# Redesigning a nanobody against ribosomal protein bS6

The target is small ribosomal subunit protein bS6 from a Latescibacteria bacterium.

Target sequence: MQRIYEMVVVLDPQLEDEGREAAIGRIKDLLSARGGEVLSVEHWGVRRLAYEIRKRRQGYYILFFFRADGSTIPEFERNLNMDDAVLRHLIIVSEENPTAQEAA

Starting nanobody, numbered sequentially along the chain: EVQLVESGGGLVQPGGSLRLSCAASGFTSKLYVDAWFRQAPGKEREGVSGIIARVGLIYYADSVKGRFTISSDNAKNTVYLQMNSLRPEDTAVYYCARGGPRAAFNFGNPKGWYWGKGTLVTVSS

This is the structural model for those sequences.
């Protein structure tokens, strides 16, 4: 069963536009290869970090909404952890579930 | 059941400092933004600062950068705003708020936030 997820991704702030687009592309490919789909990509841009991550004091923040089968999330996270462009990520199940709302 | 309780407001002279606190309870979400907003008389409520501790994000409005510092204590489920070099234009009711990550991307939009009651800060000579 597919569910809607929210994900914050923190990218290396030294990436240029092409590098950021490549990282986003890799994320989309990982999800689509396993039957998922990115629903939206919202750029927050470069922000100050509350604490250092991999010796960076800034990060490029992106909010993703995506649909995926929950069984594919562990492998997806493992791939994100191995991606040098990704400083940090956090995934949660979205509180807004269109299927649940329509069923009511 | 969810609750945000602000404290630490008061009267202070220009150039002075105050530390606001916000205690959260009843929330179960694993990804959230803690934020401070303020509303001066006759003005719209505006975002001041925010933090997503779990991903290391921190944010300040241009008007408070260098003077205000947001921090959090996860063990106490409490967020703080240290306000230094206060100016008369900082006079406002300050609100603690908690929202999901989408709310943080639209920091100036009041929709999608759970709000505290507010605490009054008055900066006057």
């Amino acid at each position: 069963m597919q569910r809607i997820y929210e994900m914050v991704v923190v990218l290396d702030p030294q990436l240029e536009d092409e590098g950021r687009e490549a990282a986003i592309g890799r994320i989309k490919d990982l999800l689509s290869a396993r039957g998922g789909e990115v629903l939206s990509v919202e750029h927050w841009g470069v922000r100050r970090l509350a604490y250092e991550i991999r010796k960076r004091r800034q990060g490029y923040y992106i909010l993703f909404f995506f649909r995926a089968d929950g069984s594919t999330i562990p492998e997806f996270e493992r791939n994100l952890n191995m991606d040098d462009a990704v400083l940090r990520h956090l995934i949660i199940v979205s509180e807004e579930n269109p299927t649940a709302q329509e069923a009511a | 059941e969810v609750q945000l309780v602000e404290s630490g407001g008061g009267l202070v002279q220009p150039g002075g400092s105050l530390r606001l606190s916000c205690a959260a309870s009843g929330f179960t979400s694993k990804l959230y933004v803690d934020a401070w907003f303020r509303q001066a008389p006759g003005k719209e409520r505006e975002g001041v600062s925010g933090i997503i501790a779990r991903v290391g994000l921190i944010y300040y409005a241009d008007s408070v950068k260098g003077r205000f510092t947001i921090s959090s204590d996860n063990a106490k489920n409490t967020v703080y705003l240290q306000m230094n070099s206060l100016r008369p234009e900082d006079t406002a009711v300050y609100y603690c708020a908690r929202g999901g990550p989408r709310a943080a991307f639209n920091f100036g939009n009041p929709k999608g936030w759970y709000w505290g009651k507010g605490t009054l800060v008055t900066v006057s000579s």

All structures and outcomes here are computed predictions, and none has been measured.

## 1. G56A + P101Y

The G56A + P101Y variant is predicted to gain a great deal of affinity. In CDR2, Ala56 keeps the glycine's backbone hydrogen bonds to the target's Ala50 and Tyr61, and trades the one to Tyr51 for packing against that residue. In CDR3, Tyr101 still lies against the target's Glu6 and Leu63, but also reaches Trp44 and hydrogen-bonds to Glu6. Both edits plausibly bury more surface, though their contributions cannot be separated. Both are carried forward.

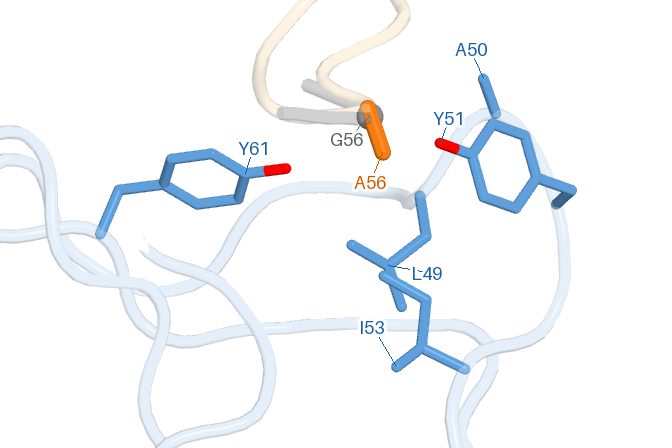
G56A beside the target's Ala50, Tyr51 and Tyr61, with the old side chain gray, the new one orange and target residues blue. Only one of the repeated predictions is pictured each time, with dashes for its possible hydrogen bonds; some don't hold up in repeat predictions, and the text doesn't count them.

## 2. Y101W

The binder receives Y101W, and the predicted outcome is a decline in binding. Tryptophan gives up the tyrosine's contacts with the target's Glu6, Trp44 and Leu63 and settles against Val8 and Ile92. The pose shifts, and the binder's Ile58 loses its backbone hydrogen bond to the target's Arg48. Tyrosine's smaller ring and hydroxyl seem the better match, and it stays.

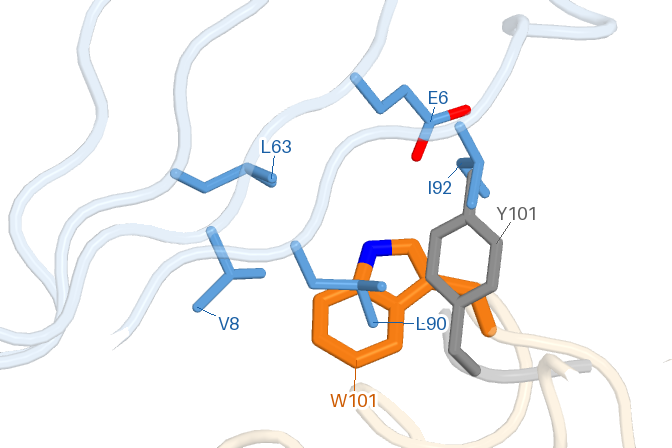
Y101W near the target's Glu6, Val8, Leu63 and Ile92, with the old binder laid onto the new pose.

## 3. L31F + A56L

The L31F + A56L variant is expected to be far less able to bind than the best design so far. Before the edits, Leu31 in CDR1 rests on the target's Val8 and Ile92, and Ala56 sits against Tyr51. Both replacements add bulk, but no reliable complex emerges to show which causes the trouble. Neither is kept.

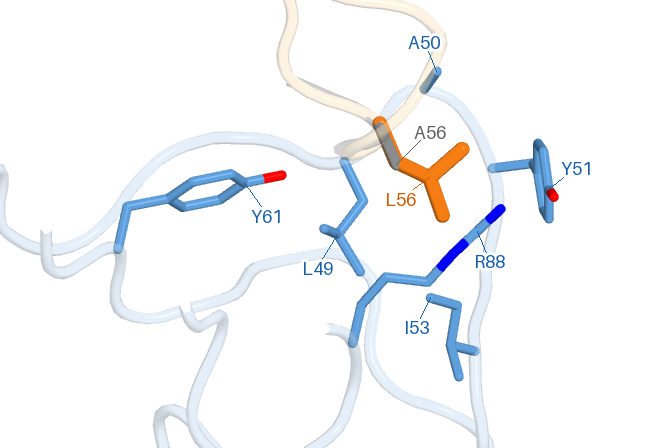
A56L with the target's Ala50, Tyr51, Ile53 and Tyr61.

## 4. R54F

Introduced into CDR2, R54F impairs predicted binding. Like the arginine, Phe54 lies against the target's Leu90, and it adds a backbone hydrogen bond to Tyr51. The binder shifts, however, and its Phe105 leaves the target's Arg47. The local contacts offer no clear reason for the decline, and Arg54 remains.

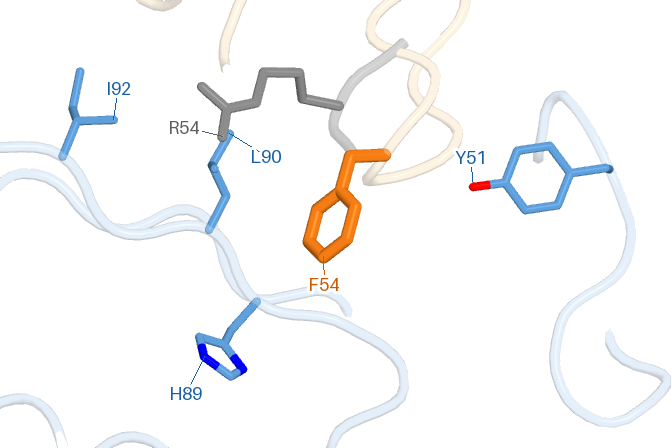
R54F with the target's Tyr51, Leu90 and Ile92.

## 5. L31I + L57V

The binder is altered by L31I + L57V, and its predicted grip is greatly loosened. In the best design so far, Leu57 in CDR2 nestles against the target's Trp44, Arg47 and Tyr61. Valine may be too short to span them, but the variant has no dependable pose, and Leu31 changes as well. Both edits are dropped.

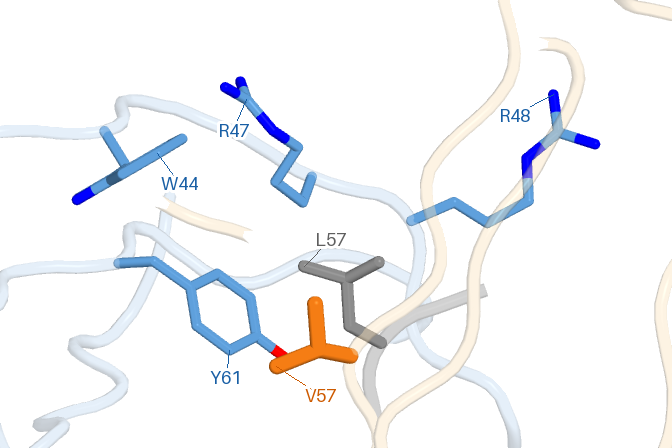
L57V with the target's Trp44, Arg47 and Tyr61.

## 6. L31V + R54H

The L31V + R54H variant loses much of its predicted affinity. Val31 moves from the target's Val8 and Ile92 to Leu90, which His54 also touches, as the arginine did. In the shifted complex, the binder's Ile58 loses its backbone bond to Arg48, Tyr101 leaves Trp44, and Arg102 loses its salt bridge to Glu42. The disturbance extends well beyond the two edits, and neither is retained.

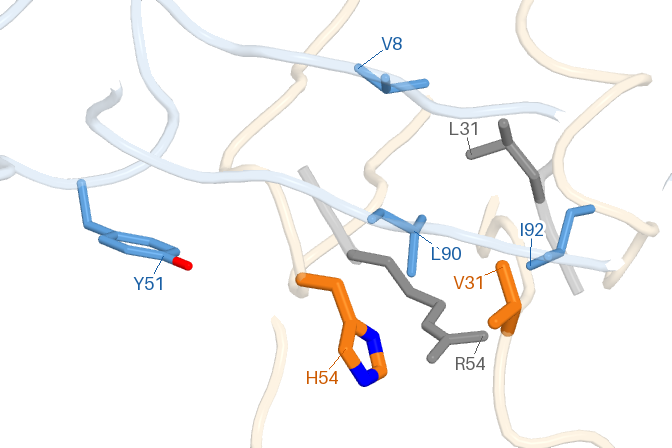
L31V and R54H with the target's Val8, Tyr51, Leu90 and Ile92.

## 7. A56Q + I58M

The next change is A56Q + I58M, and the computed outcome is a steep decline. The binder's Ala56 and Ile58 pair backbone to backbone with the target's Ala50 and Arg48, respectively. Longer, more flexible side chains might unsettle that pairing, but without a credible pose this is only a guess. The pair is discarded.

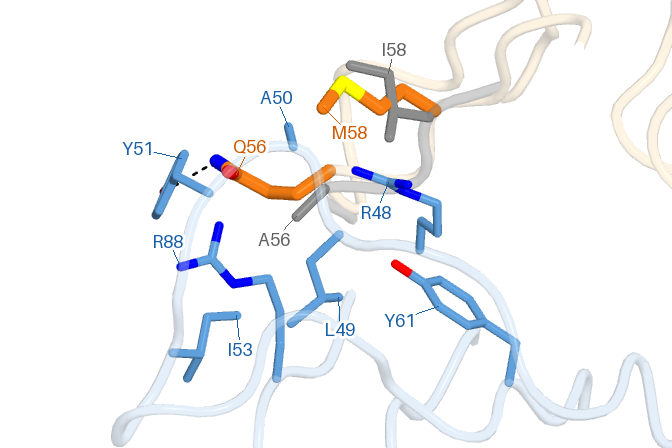
A56Q and I58M with the target's Arg48, Leu49, Ala50 and Tyr51.

## 8. R102K

The R102K variant is expected to be about as able to bind as the best design so far. Arg102 in CDR3 forms a salt bridge with the target's Glu42, whereas lysine, in a shifted pose, lays its chain against Trp44, Leu63 and Phe65. Either that packing compensates or the salt bridge contributes little. With nothing gained, arginine stays.

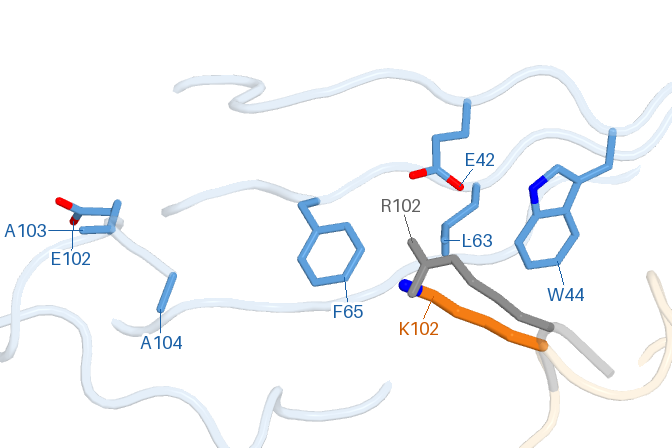
R102K with the target's Glu42, Trp44, Leu63 and Phe65.

## 9. L31I + R54Y

Introduced together, L31I + R54Y impair predicted binding. Ile31 keeps the target's Ile92 but exchanges Val8 for Leu90, while Tyr54 stays on Leu90 and gains a backbone hydrogen bond to Tyr51. As the binder moves, its Ile58 loses both packing and backbone pairing with the target's Arg48, which may outweigh the new contacts. Neither edit is kept.

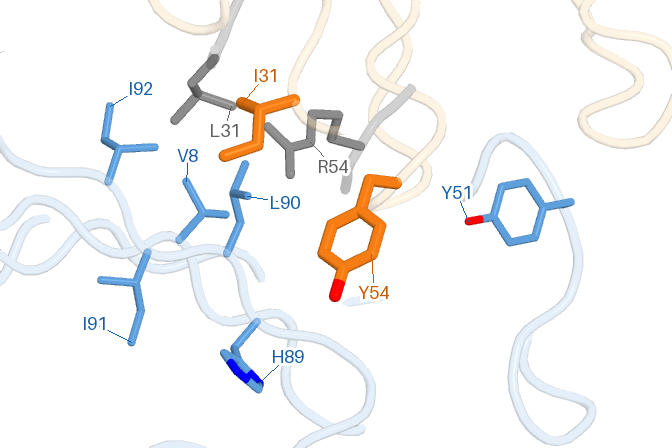
L31I and R54Y with the target's Val8, Tyr51, Leu90 and Ile92.

## 10. L57T

The binder is altered by L57T alone, and its modelled grip is greatly loosened. No convincing complex is found. Leucine fits against the target's Trp44, Arg47 and Tyr61, and a short, polar threonine is probably a poor partner for those rings and the arginine's aliphatic stem. This result isolates position 57 as important, and Leu57 stays.

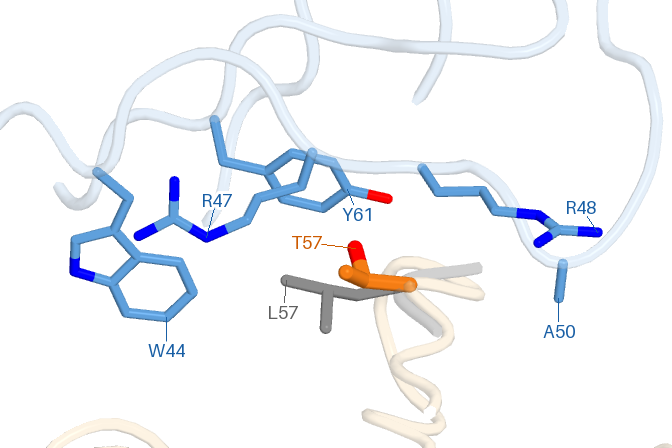
L57T near the target's Trp44, Arg47 and Tyr61, with the variant laid onto the earlier design's pose.

## 11. R54Y + R102T

The R54Y + R102T variant is predicted to lose affinity. Tyr54 remains on the target's Leu90 and adds backbone hydrogen bonds to Tyr51 and Arg88. Thr102 cannot form the salt bridge to Glu42 and touches Glu6 instead. The pose shifts, and the binder's Ile58 again loses its backbone bond to the target's Arg48. The blame cannot be divided, and both edits are set aside.

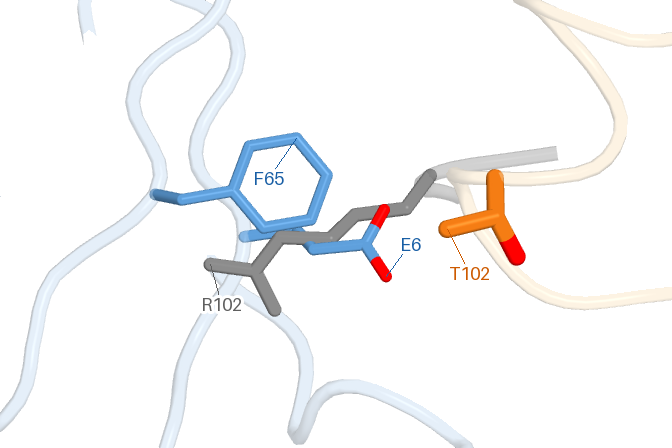
R102T near the target's Glu6 and Phe65, with the old binder laid onto the new pose.

## 12. I58V

The binder receives I58V, and the predicted outcome is an improvement. Valine keeps the backbone bond to the target's Arg48 and the packing on Arg48 and Ala50, but loses Leu49 as the pose adjusts. No new contact explains the gain. Perhaps a smaller side chain, still β-branched and suited to an extended backbone, sits more easily here. I58V joins the best design so far.

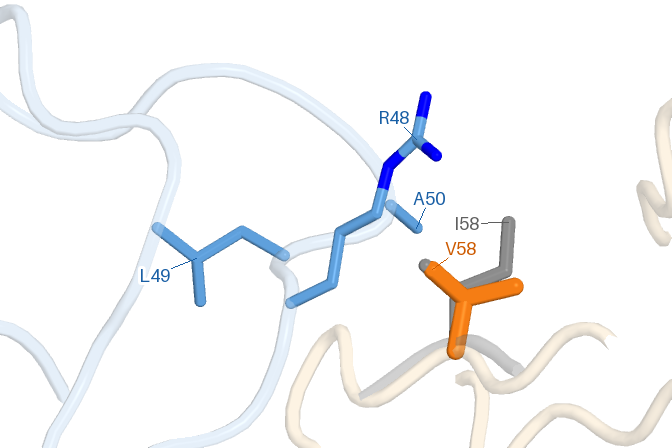
I58V with the target's Arg48, Leu49 and Ala50.

## 13. L31T

The L31T variant is expected to be far less able to bind. Thr31 touches the target's Leu90, where leucine touched Ile92, and the shifted binder loses the backbone hydrogen bonds from Leu57 to the target's Tyr61 and from Val58 to Arg48. Since every other replacement at position 31 also accompanies a decline, leucine's shape, as well as its hydrophobicity, may help seat the binder. It stays.

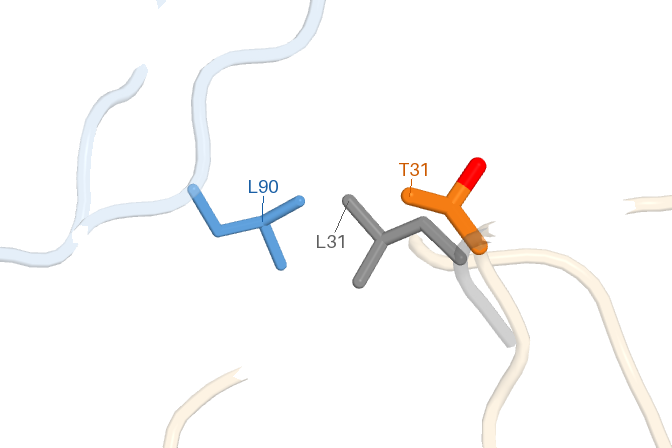
L31T near the target's Leu90, with the old binder laid onto the new pose.

## 14. V58P + Y101E

Introduced together, V58P + Y101E severely impair predicted binding, and no trustworthy pose remains. Proline lacks an amide hydrogen, which could compromise the backbone pairing of Val58 with the target's Arg48. Glutamate removes the ring that lay on Trp44 and Leu63 and brings a negative charge toward Glu6. Either could be enough, and neither is kept.

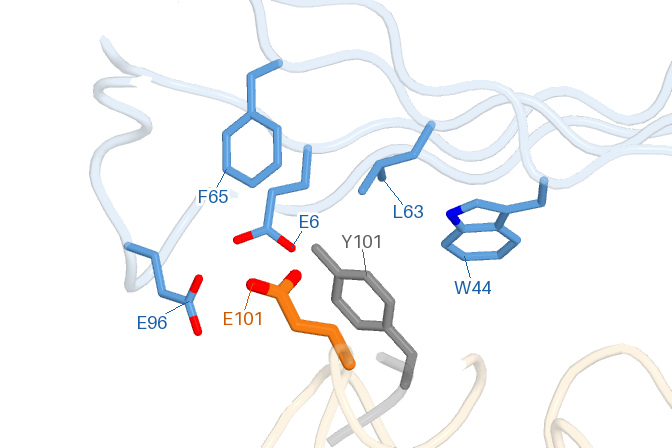
Y101E near the target's Glu6, Trp44 and Leu63, with the variant laid onto the earlier design's pose.

## 15. V58E

The binder is altered by V58E, and its predicted grip is greatly loosened. The target's nearby Arg48 might seem to invite an acid, yet the variant finds no reliable pose. Valine's packing against Arg48 and Ala50 suggests that a compact, nonpolar side chain is what suits this spot. Val58 remains.

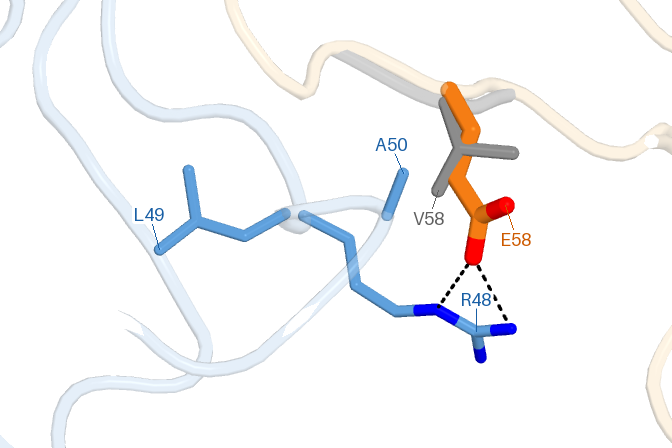
V58E with the target's Arg48, Leu49 and Ala50.

## 16. A56F

The A56F variant loses predicted affinity. Phe56 preserves the backbone bonds to the target's Ala50 and Tyr61 and the packing on Tyr51, and even reaches Ile53 and Arg88. The ring can evidently be accommodated, and the contacts do not explain the loss. Alanine is retained.

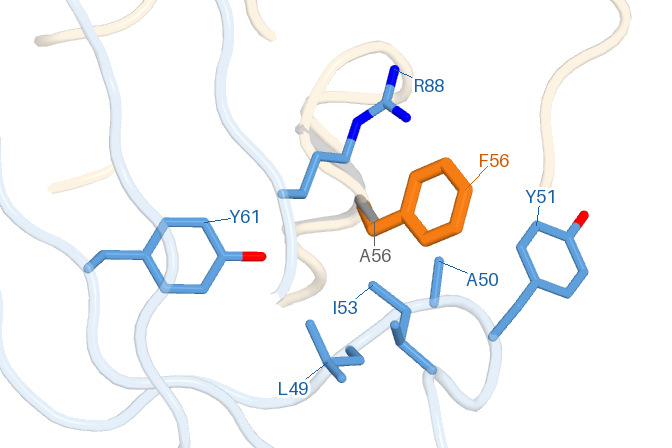
A56F with the target's Ala50, Tyr51, Ile53, Tyr61 and Arg88.

## 17. I51L + R54S

The next change is I51L + R54S, both in CDR2, and the computed outcome is a decline. The binder's residue 51 only grazes the target's Ala50 before and after, while serine gives up most of the arginine's contact with Leu90. That loss may contribute, though the edits are not separated. Neither is carried forward.

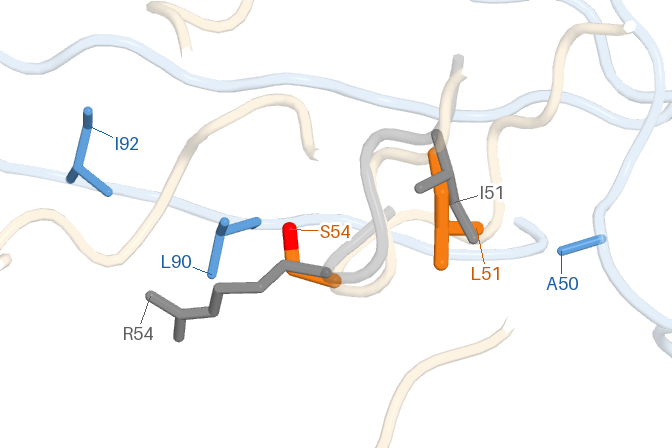
I51L and R54S with the target's Ala50, Leu90 and Ile92.

## 18. R54I

The R54I variant is expected to be less able to bind. Isoleucine touches the target's Leu90 just as arginine does, and the binder's Leu31 gains contact with it too, so the contacts leave the decline unexplained. Taken with R54F, this suggests that hydrophobic packing on Leu90 is not all that matters at position 54. Arginine stays.

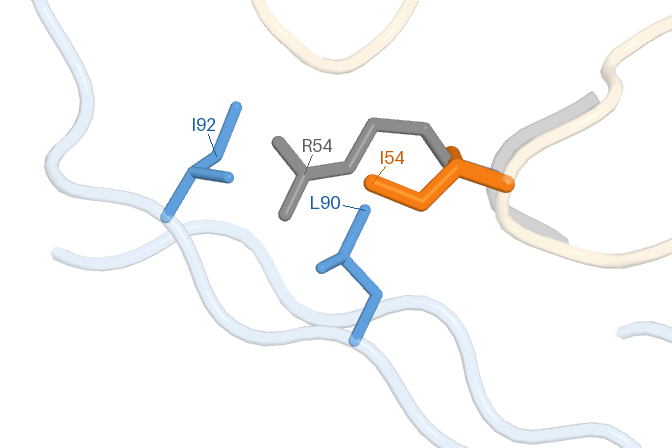
R54I with the target's Leu90 and Ile92.

## 19. A104F

Introduced into CDR3, A104F greatly improves predicted binding. Neither the alanine it replaces nor the new phenylalanine makes a consistent contact with the target, so the contacts cannot account for the gain. The ring may help hold CDR3 in a favorable shape, but that is conjecture. The edit is kept.

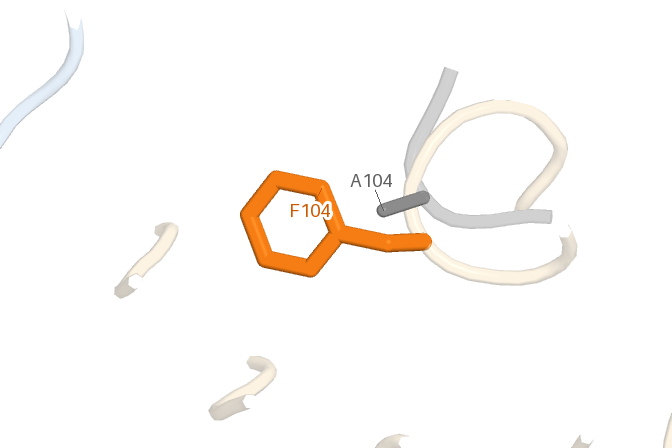
A104F, with no target residue close enough to be drawn.

## What the predictions favor

The best design overall carries G56A + I58V + P101Y + A104F. Its interface is modelled with confidence, and it is predicted to bind far better than the starting nanobody.

Final sequence: EVQLVESGGGLVQPGGSLRLSCAASGFTSKLYVDAWFRQAPGKEREGVSGIIARVALVYYADSVKGRFTISSDNAKNTVYLQMNSLRPEDTAVYYCARGGYRAFFNFGNPKGWYWGKGTLVTVSS

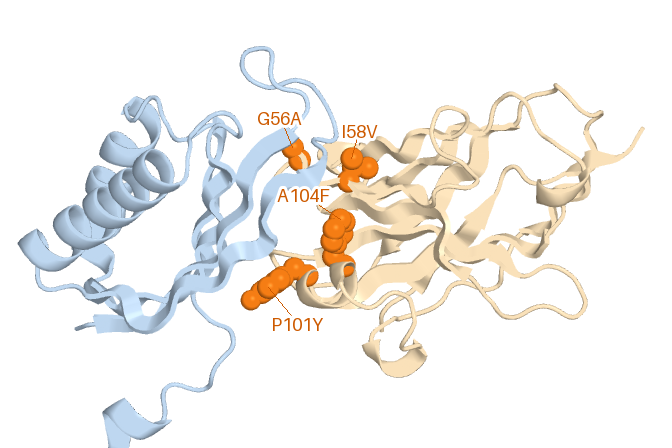
The whole final complex, with the target pale blue, the binder pale orange and side chains that differ from the start as orange spheres.

The predictions favor a CDR2 that pairs its backbone with the target, Ala56 with Ala50 and Val58 with Arg48, while the binder's Val55 and Leu57 pack around the target's Tyr61. They favor a small residue at 56, leucine at 57 and a compact, nonpolar valine at 58. Leu31 and Arg54 cover the target's hydrophobic patch at Leu90 and Ile92, and every variant that replaces either fares worse.

In CDR3, the preference is for tyrosine at 101, combining ring packing on the target's Trp44 and Leu63 with a hydrogen bond to Glu6, while Phe105 rests on Trp44 and Arg47. Position 102 accepts arginine or lysine, and phenylalanine is favored at 104 despite making no lasting contact.

The predictions argue against threonine at 31 or 57, glutamate at 58, phenylalanine at 56 and tryptophan at 101. They also warn against chasing extra contacts at the expense of the backbone pairing with the target's Arg48, whose loss repeatedly accompanies weaker predicted binding.